Engineer: The target is a CYTH domain-containing protein from Streptosporangiaceae.

Target sequence: MIVTYTPQGGTEETWDYKQADLTSAEAELVEDATGLTIDEFEVDLMKGRVKCKRALLWLHMRKEHPNLRFSEVDFKVGDLKTEFDREEKRELRERLEKSGLSGPQLEMALKLLADDEPDEPKPVKSPKKDSGATDA

Starting nanobody, numbered sequentially along its chain: QVQLQESGGGLVQPGGSLRLSCAASGSSVFLPIMGWYRQDPGKGRELVALIFYGGNAVYAGSVKGRFTISRDNAKNTVYLEMSSLKPEDTAVYYCNAAGPGLSRGPGEFWGQGTQVTVSS

Predicted structure:
């Protein structure tokens, strides 16, 4: 997961988050702060849960501020963004390629996947004729 | 493990409407891609619609303007609202979901299918 933090009046930071790179102590800190298992944290982070984004930023900031408390981390929700990394995007492409899409349908689906915002779930809508959908 | 459960299929007259639902059991999963496929008698399986976690959707040309896909991310559920149904829409409809895989969890999942029959 690629994380980008753009604080107001500060320098933009970008880093790569991988669960496999967590130490046991770091994983425990996240579990204690969020009340989630590390696997539940990973899922809720991908769903864009703000508390999980806060824990992610907190863990990053502790590299330079080891005594920073979770309660001391605050940010504008729009200033922290998460994106699929190269490996994650490759896997999603492989899933689309295996889905039975071909030619122009696959290209359209890949473009729509790249433009999709997985961090912020949308409200459930009633079906309507003129949704934002495109032809495959 | 993720299991997909379809419902809402059945027999309907031409011009009628149906709503298909597919719920993913196992609430601890992230499913960035969900969708519907169908298999006509005597033909291969084809895409009907896909929907991404953020709500962007892709439709087959044959169903655009008649079918609407939507999802409820809190329930990990995908819906297909079918209207103006035609005899050529008769098929088994399969729910599909895909995750990121590798270090982030499960790969791809299929439902058992639900029959839609459009006949007078």
């Amino acid at each position: 997961m690629i994380v980008t933090y753009t604080p107001q009046g500060g320098t933009e930071e970008t880093w790569d988050y991988k669960q496999a790179d967590l130490t046991s102590a770091e994983a425990e800190l996240v579990e204690d702060a969020t009340g989630l298992t590390i696997d539940e944290f990973e899922v809720d982070l991908m769903k864009g849960r703000v508390k999980c984004k806060r824990a992610l930023l907190w863990l990053h900031m502790r590299k330079e501020h080891p005594n920073l408390r979770f309660s001391e981390v605050d940010f504008k929700v729009g200033d922290l963004k998460t994106e699929f990394d190269r490996e994650e995007k490759r896997e999603l492409r492989e899933r689309l390629e295996k889905s039975g899409l071909s030619g122009p349908q696959l290209e359209m689906a890949l473009k729509l996947l790249a433009d999709d915002e997985p961090d912020e779930p949308k409200p459930v809508k009633s079906p309507k004729k003129d949704s934002g959908a495109t032809d495959a | 493990q993720v299991q997909l459960q379809e419902s809402g299929g059945g027999l309907v007259q031409p011009g009628g409407s149906l709503r298909l639902s597919c719920a993913a059991s196992g609430s601890s999963v992230f499913l960035p891609i969900m969708g519907w496929y169908r298999q006509d008698p005597g033909k291969g399986r084809e895409l009907v619609a896909l929907i991404f976690y953020g709500g962007n959707a892709v439709y087959a040309g044959s169903v655009k303007g008649r079918f609407t896909i939507s999802r409820d991310n809190a329930k990990n559920t995908v819906y297909l609202e079918m209207s103006s149904l035609k005899p050529e829409d008769t098929a088994v409809y399969y729910c599909n979901a895909a995750g990121p895989g590798l270090s982030r969890g499960p790969g791809e999942f299929w439902g058992q299918g639900t029959q839609v029959t459009v006949s007078s």

Analyst: All structures and binding effects here are computed, so they are plausible guesses rather than measurements.

Engineer: What happens with Phe52 to Trp and Gly54 to Leu, in the binder's CDR2?

Analyst: Predicted affinity falls sharply. In the parent, Phe52 rests against target Leu96, Ala109, Leu112, Leu113 and Asp116, and Gly54's backbone hydrogen-bonds to that aspartate. The variant cannot be placed reliably, perhaps because the added bulk crowds this site.

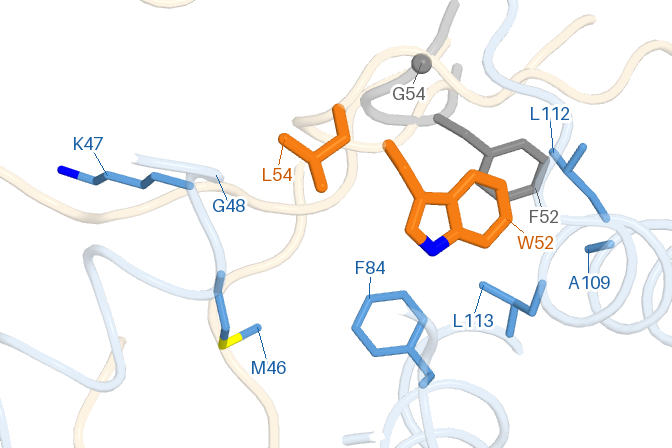
Phe52 to Trp and Gly54 to Leu, with old side chains gray, new ones orange, and target residues including Ala109, Leu112 and Leu113 blue. Only one of the repeated predictions is pictured each time, with dashes for its possible hydrogen bonds; the discussion ignores those that don't recur across predictions.

Engineer: And Phe30 to Thr in CDR1, with Gly99 to Arg in CDR3?

Analyst: That comes out far behind in the prediction, with no dependable binding position. The parent's Phe30 lies against target Met46 and Phe84, while its Gly99 skims target Leu92 and Arg95. Lost hydrophobic surface or arginine repelling arginine could be responsible.

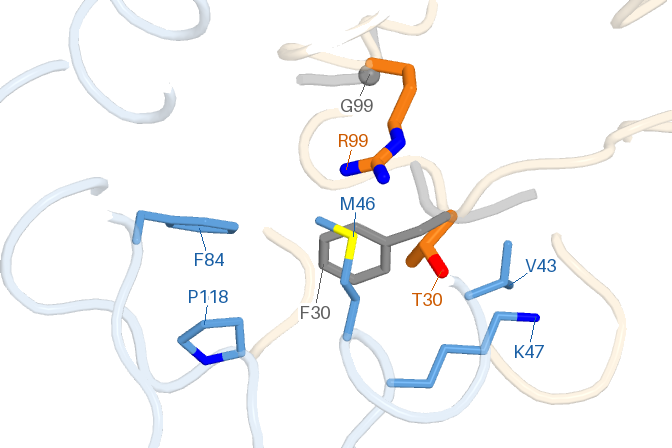
Phe30 to Thr and Gly99 to Arg, overlaid on the parent's pose, with target Met46, Lys47 and Phe84.

Engineer: What about Gly55 to Leu in CDR2, with Gly99 to Asn?

Analyst: Computed binding goes down steeply, and placement is again uncertain. The parent's Gly55 only grazes target Asp116, and its Gly99 is also lightly engaged, so contacts explain little. Either loop may need glycine's small size or flexibility.

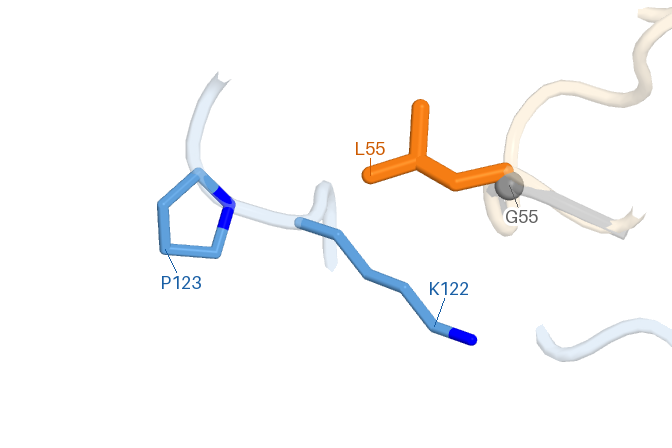
Gly55 to Leu, overlaid on the parent's pose, with target Lys122 and Pro123.

Engineer: How does Tyr53 to His in CDR2 fare, with Gly107 to Ser in CDR3?

Analyst: About level in the prediction, so the parent stays. Tyr53 leans on target Lys47 and Pro118, whereas histidine only brushes Asp116 through Pro118. Binder position 107 remains marginal to target Arg95. The pose shifts and binder Val58 gains target Leu101, possibly compensating.

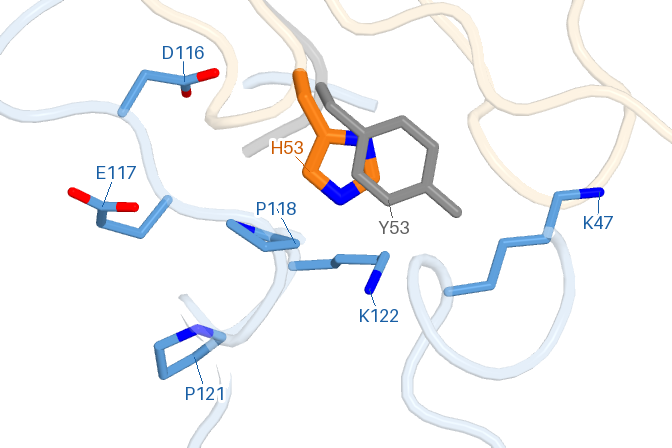
Tyr53 to His, with target Lys47, Asp116, Glu117 and Pro118.

Engineer: What do Pro100 to Leu and Pro106 to Ala do in CDR3?

Analyst: Predicted affinity rises, and this variant becomes the parent. Pro100 contacts target Met46; leucine keeps that contact and reaches Phe84 and Glu88 too. Binder position 106 has no consistent contact either way. Better filling of a partly hydrophobic patch is the likely reason, though the mutations are not separated.

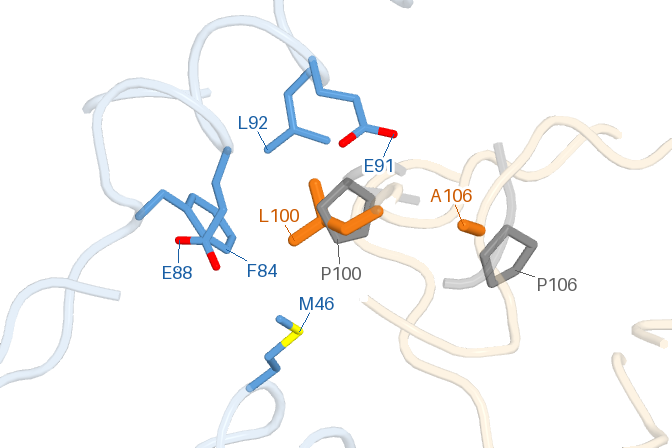
Pro100 to Leu and Pro106 to Ala, with target Met46, Phe84 and Glu88.

Engineer: On that parent, what about Tyr53 to Leu with Gly107 to Ser?

Analyst: It comes out far behind in the prediction. Leucine keeps tyrosine's backbone hydrogen bond to target Asp116 but loses Lys47. Serine loses the backbone bond that this parent's Gly107 makes to target Arg95. Its earlier tolerance therefore may not transfer, and either mutation could matter.

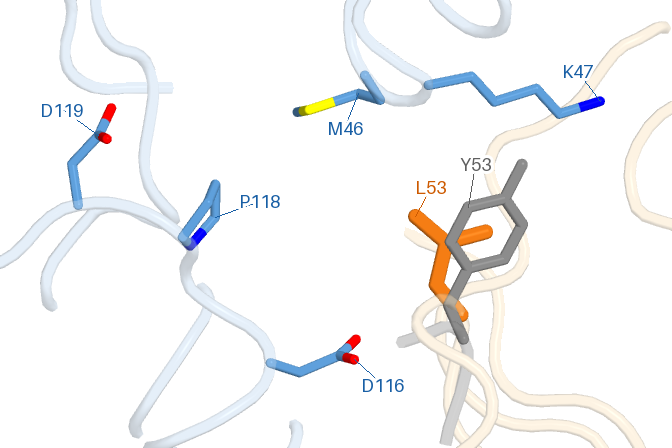
Tyr53 to Leu, with target Lys47, Asp116 and Pro118.

Engineer: And Ser28 to Asn in CDR1, with Glu108 to Asp in CDR3?

Analyst: Computed binding goes up, and both carry forward. Asn28 settles against target Val43, which serine hardly reaches. Asp108 turns a glancing contact with target Arg95 into a salt bridge, and binder Asn96 gains a hydrogen bond to the same arginine. These gains plausibly outweigh lost contacts with target Ser99 and Ala109.

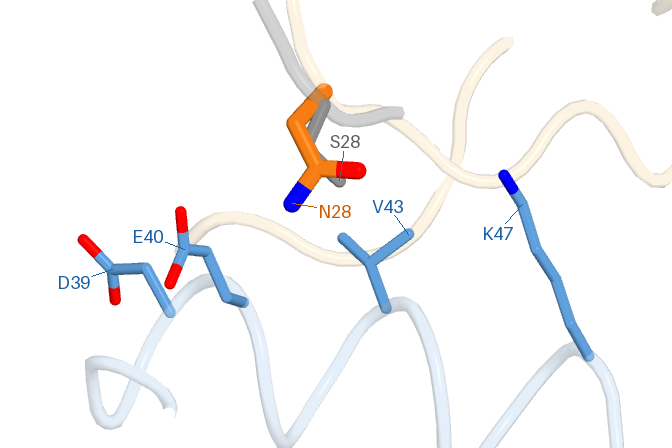
Ser28 to Asn, with target Val43 and Lys47.

Engineer: What follows from Gly54 to Ser with Leu100 to Pro?

Analyst: A large fall in predicted affinity. Proline retains target Leu92 but gives up Phe84 and Glu88. Serine adds a hydrogen bond to target Asp116, yet binder Gly55 and Asn56 lose their backbone bonds to it, and Asn56 also releases the backbone of target Leu112. Both loops lose contacts, so neither mutation takes sole blame.

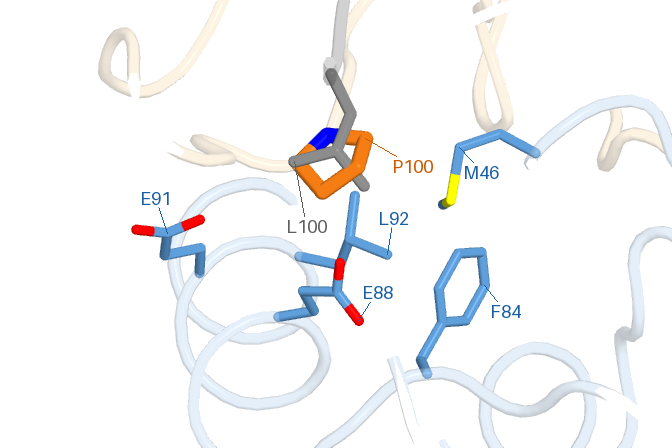
Leu100 to Pro, with target Phe84, Glu88 and Leu92.

Engineer: How about Gly55 to His, with Asn96 to Glu in CDR3?

Analyst: Computed binding is essentially unchanged, and neither is kept. His55 preserves the backbone bond to target Asp116, so glycine is not indispensable there. Glu96 loses the bond to target Arg95, while binder Tyr37 gains one to target Ser99, perhaps balancing it.

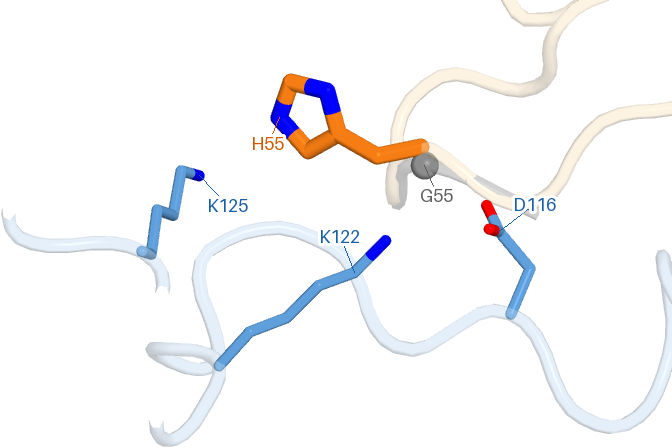
Gly55 to His, with target Asp116, Lys122 and Lys125.

Engineer: And Phe30 to His, with Asn56 to Ile in CDR2?

Analyst: Predicted affinity falls a long way, leaving no trustworthy pose. The parent's Phe30 covers target Met46, Lys47 and Phe84, and its Asn56 hydrogen-bonds to target Leu112 and Asp116. Histidine is more polar than phenylalanine, and isoleucine lacks asparagine's amide, so each may mismatch its site.

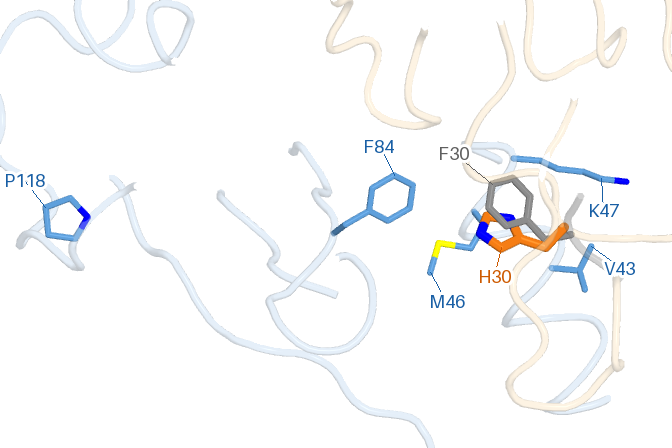
Phe30 to His, with target Met46, Lys47 and Phe84.

Engineer: What about Phe30 to Ile with Tyr53 to Lys?

Analyst: This pair lands far behind in the prediction. Ile30 retains only target Met46. Lys53 exchanges target Lys47 and Pro118 for Met46, bonding to its backbone, and binder positions 53, 55 and 56 lose their backbone bonds to target Asp116. New hydrophobic contacts elsewhere apparently cannot compensate.

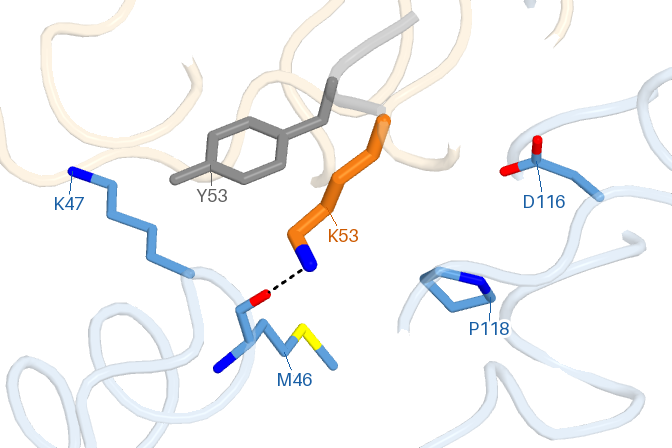
Tyr53 to Lys, with target Met46, Lys47, Asp116 and Pro118.

Engineer: How do Val58 to Leu in CDR2 and Ala98 to Ile in CDR3 fare?

Analyst: They come out ahead in the prediction and join the parent. Leu58 extends valine's contact with target Ala109 to Met108 and Leu112. Ile98 keeps target Arg95 and adds Leu96. The pose shifts, bringing framework Tyr37 and Leu47 against target Leu101 and Gln105 respectively, while some contacts lapse, including binder Phe52 with target Leu96. Larger aliphatic side chains seem to fit these helices better, though their separate contributions are unknown.

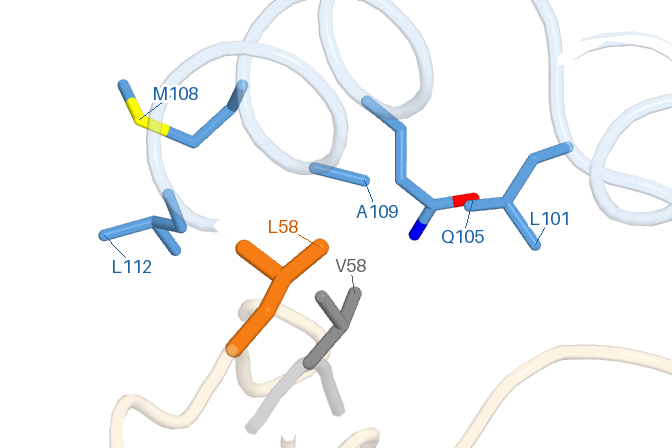
Val58 to Leu, with target Met108, Ala109 and Leu112.

Engineer: What happens with Asn28 to Ser and Gly55 to Leu?

Analyst: Computed binding goes down. This parent's Asn28 contacts target Val43 and hydrogen-bonds to Lys47; the shorter serine merely grazes them. Leu55 loses the backbone bond to target Asp116, as does binder Asn56. Since histidine keeps that bond in an earlier variant, bulk at 55 alone is an unlikely explanation.

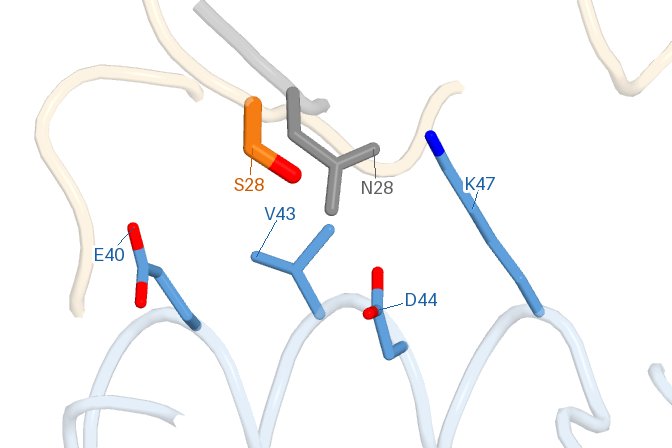
Asn28 to Ser, with target Val43, Asp44 and Lys47.

Engineer: And Pro32 to Gly in CDR1, with Leu100 to Gln?

Analyst: Predicted affinity falls. The more polar Gln100 keeps target Phe84 and Leu92 but loses Glu88 and Glu91. Gly32 gives up proline's faint contacts and may loosen CDR1: the pose shifts, binder Asn28 loses its bond to target Lys47, and binder Phe30 leaves target Phe84. New polar contacts elsewhere seem insufficient.

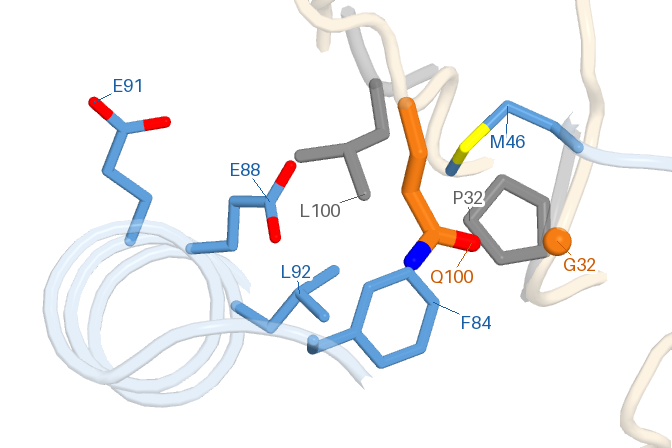
Leu100 to Gln and Pro32 to Gly, with target Phe84, Glu88, Glu91 and Leu92.

Engineer: What about Asn28 to Tyr with Tyr53 to Arg?

Analyst: Computed binding goes down heavily. Tyr28 trades the bond to target Lys47 for one to Asp44 and adds contact with Glu40. Arg53 leaves target Lys47, reaches Met46 and Phe84, and forms a salt bridge with Asp116. However, binder Gly55 and Asn56 lose their hydrogen bonds to the target, suggesting that attractive new contacts cannot make up for unsettling CDR2.

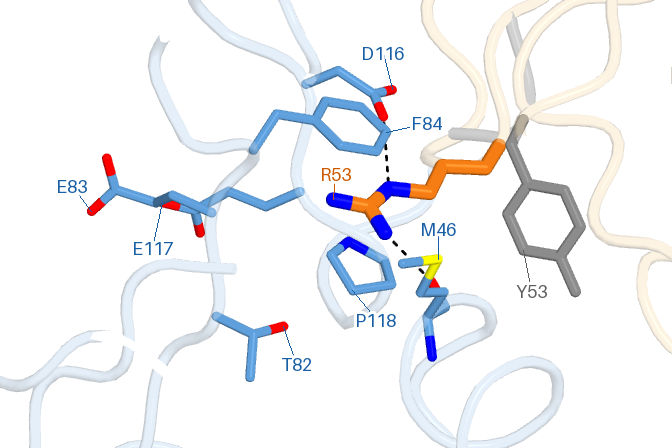
Tyr53 to Arg, with target Met46, Phe84, Asp116 and Pro118.

Engineer: Which design is best overall?

Analyst: The one combining Ser28 to Asn, Val58 to Leu, Ala98 to Ile, Pro100 to Leu, Pro106 to Ala and Glu108 to Asp. It comes out far ahead of the start in the prediction, with a confidently modelled interface.

Its sequence: QVQLQESGGGLVQPGGSLRLSCAASGSNVFLPIMGWYRQDPGKGRELVALIFYGGNALYAGSVKGRFTISRDNAKNTVYLEMSSLKPEDTAVYYCNAIGLGLSRGAGDFWGQGTQVTVSS

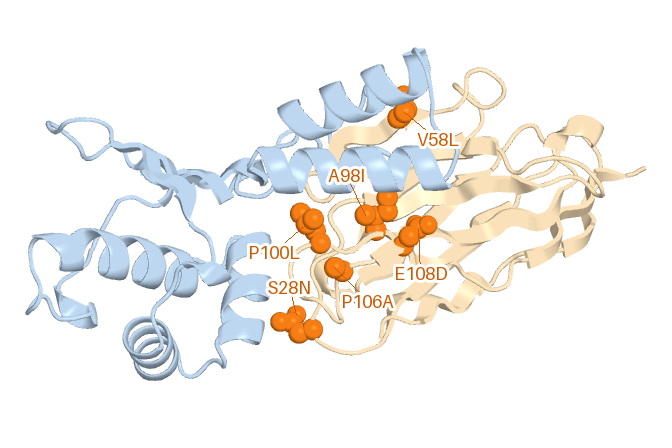
The whole final complex, with the target pale blue, the binder pale orange and side chains that differ from the start as orange spheres.

Engineer: So what does this target want from a binder?

Analyst: The predictions favor substantial aliphatic side chains: Leu58 against target Met108, Ala109 and Leu112; Ile98 against target Arg95 and Leu96; and Leu100 against target Phe84, Glu88, Glu91 and Leu92. They also favor keeping the binder's aromatics, with Phe30 over target Met46 and Phe84, Phe52 beside target Leu112 and Leu113, and Tyr53 on target Lys47 and Pro118, although histidine seems tolerable at 53.

Among polar contacts, they favor the backbone of binder residues 54 to 56 bonding to target Asp116, Asn56 to target Leu112, and Asn28 to target Lys47. Binder Asp108 ends up bonded to target Ser99, so its earlier salt bridge appears dispensable.

Because the mutations come in pairs, each preference is an inference. Still, the predictions argue against replacing the binder's Phe30, Phe52, Gly54 or Gly99, placing leucine or a long basic residue at 53, or putting proline or glutamine at 100. Above all, they discourage gaining a contact at the cost of CDR2's hydrogen bonds to target Asp116.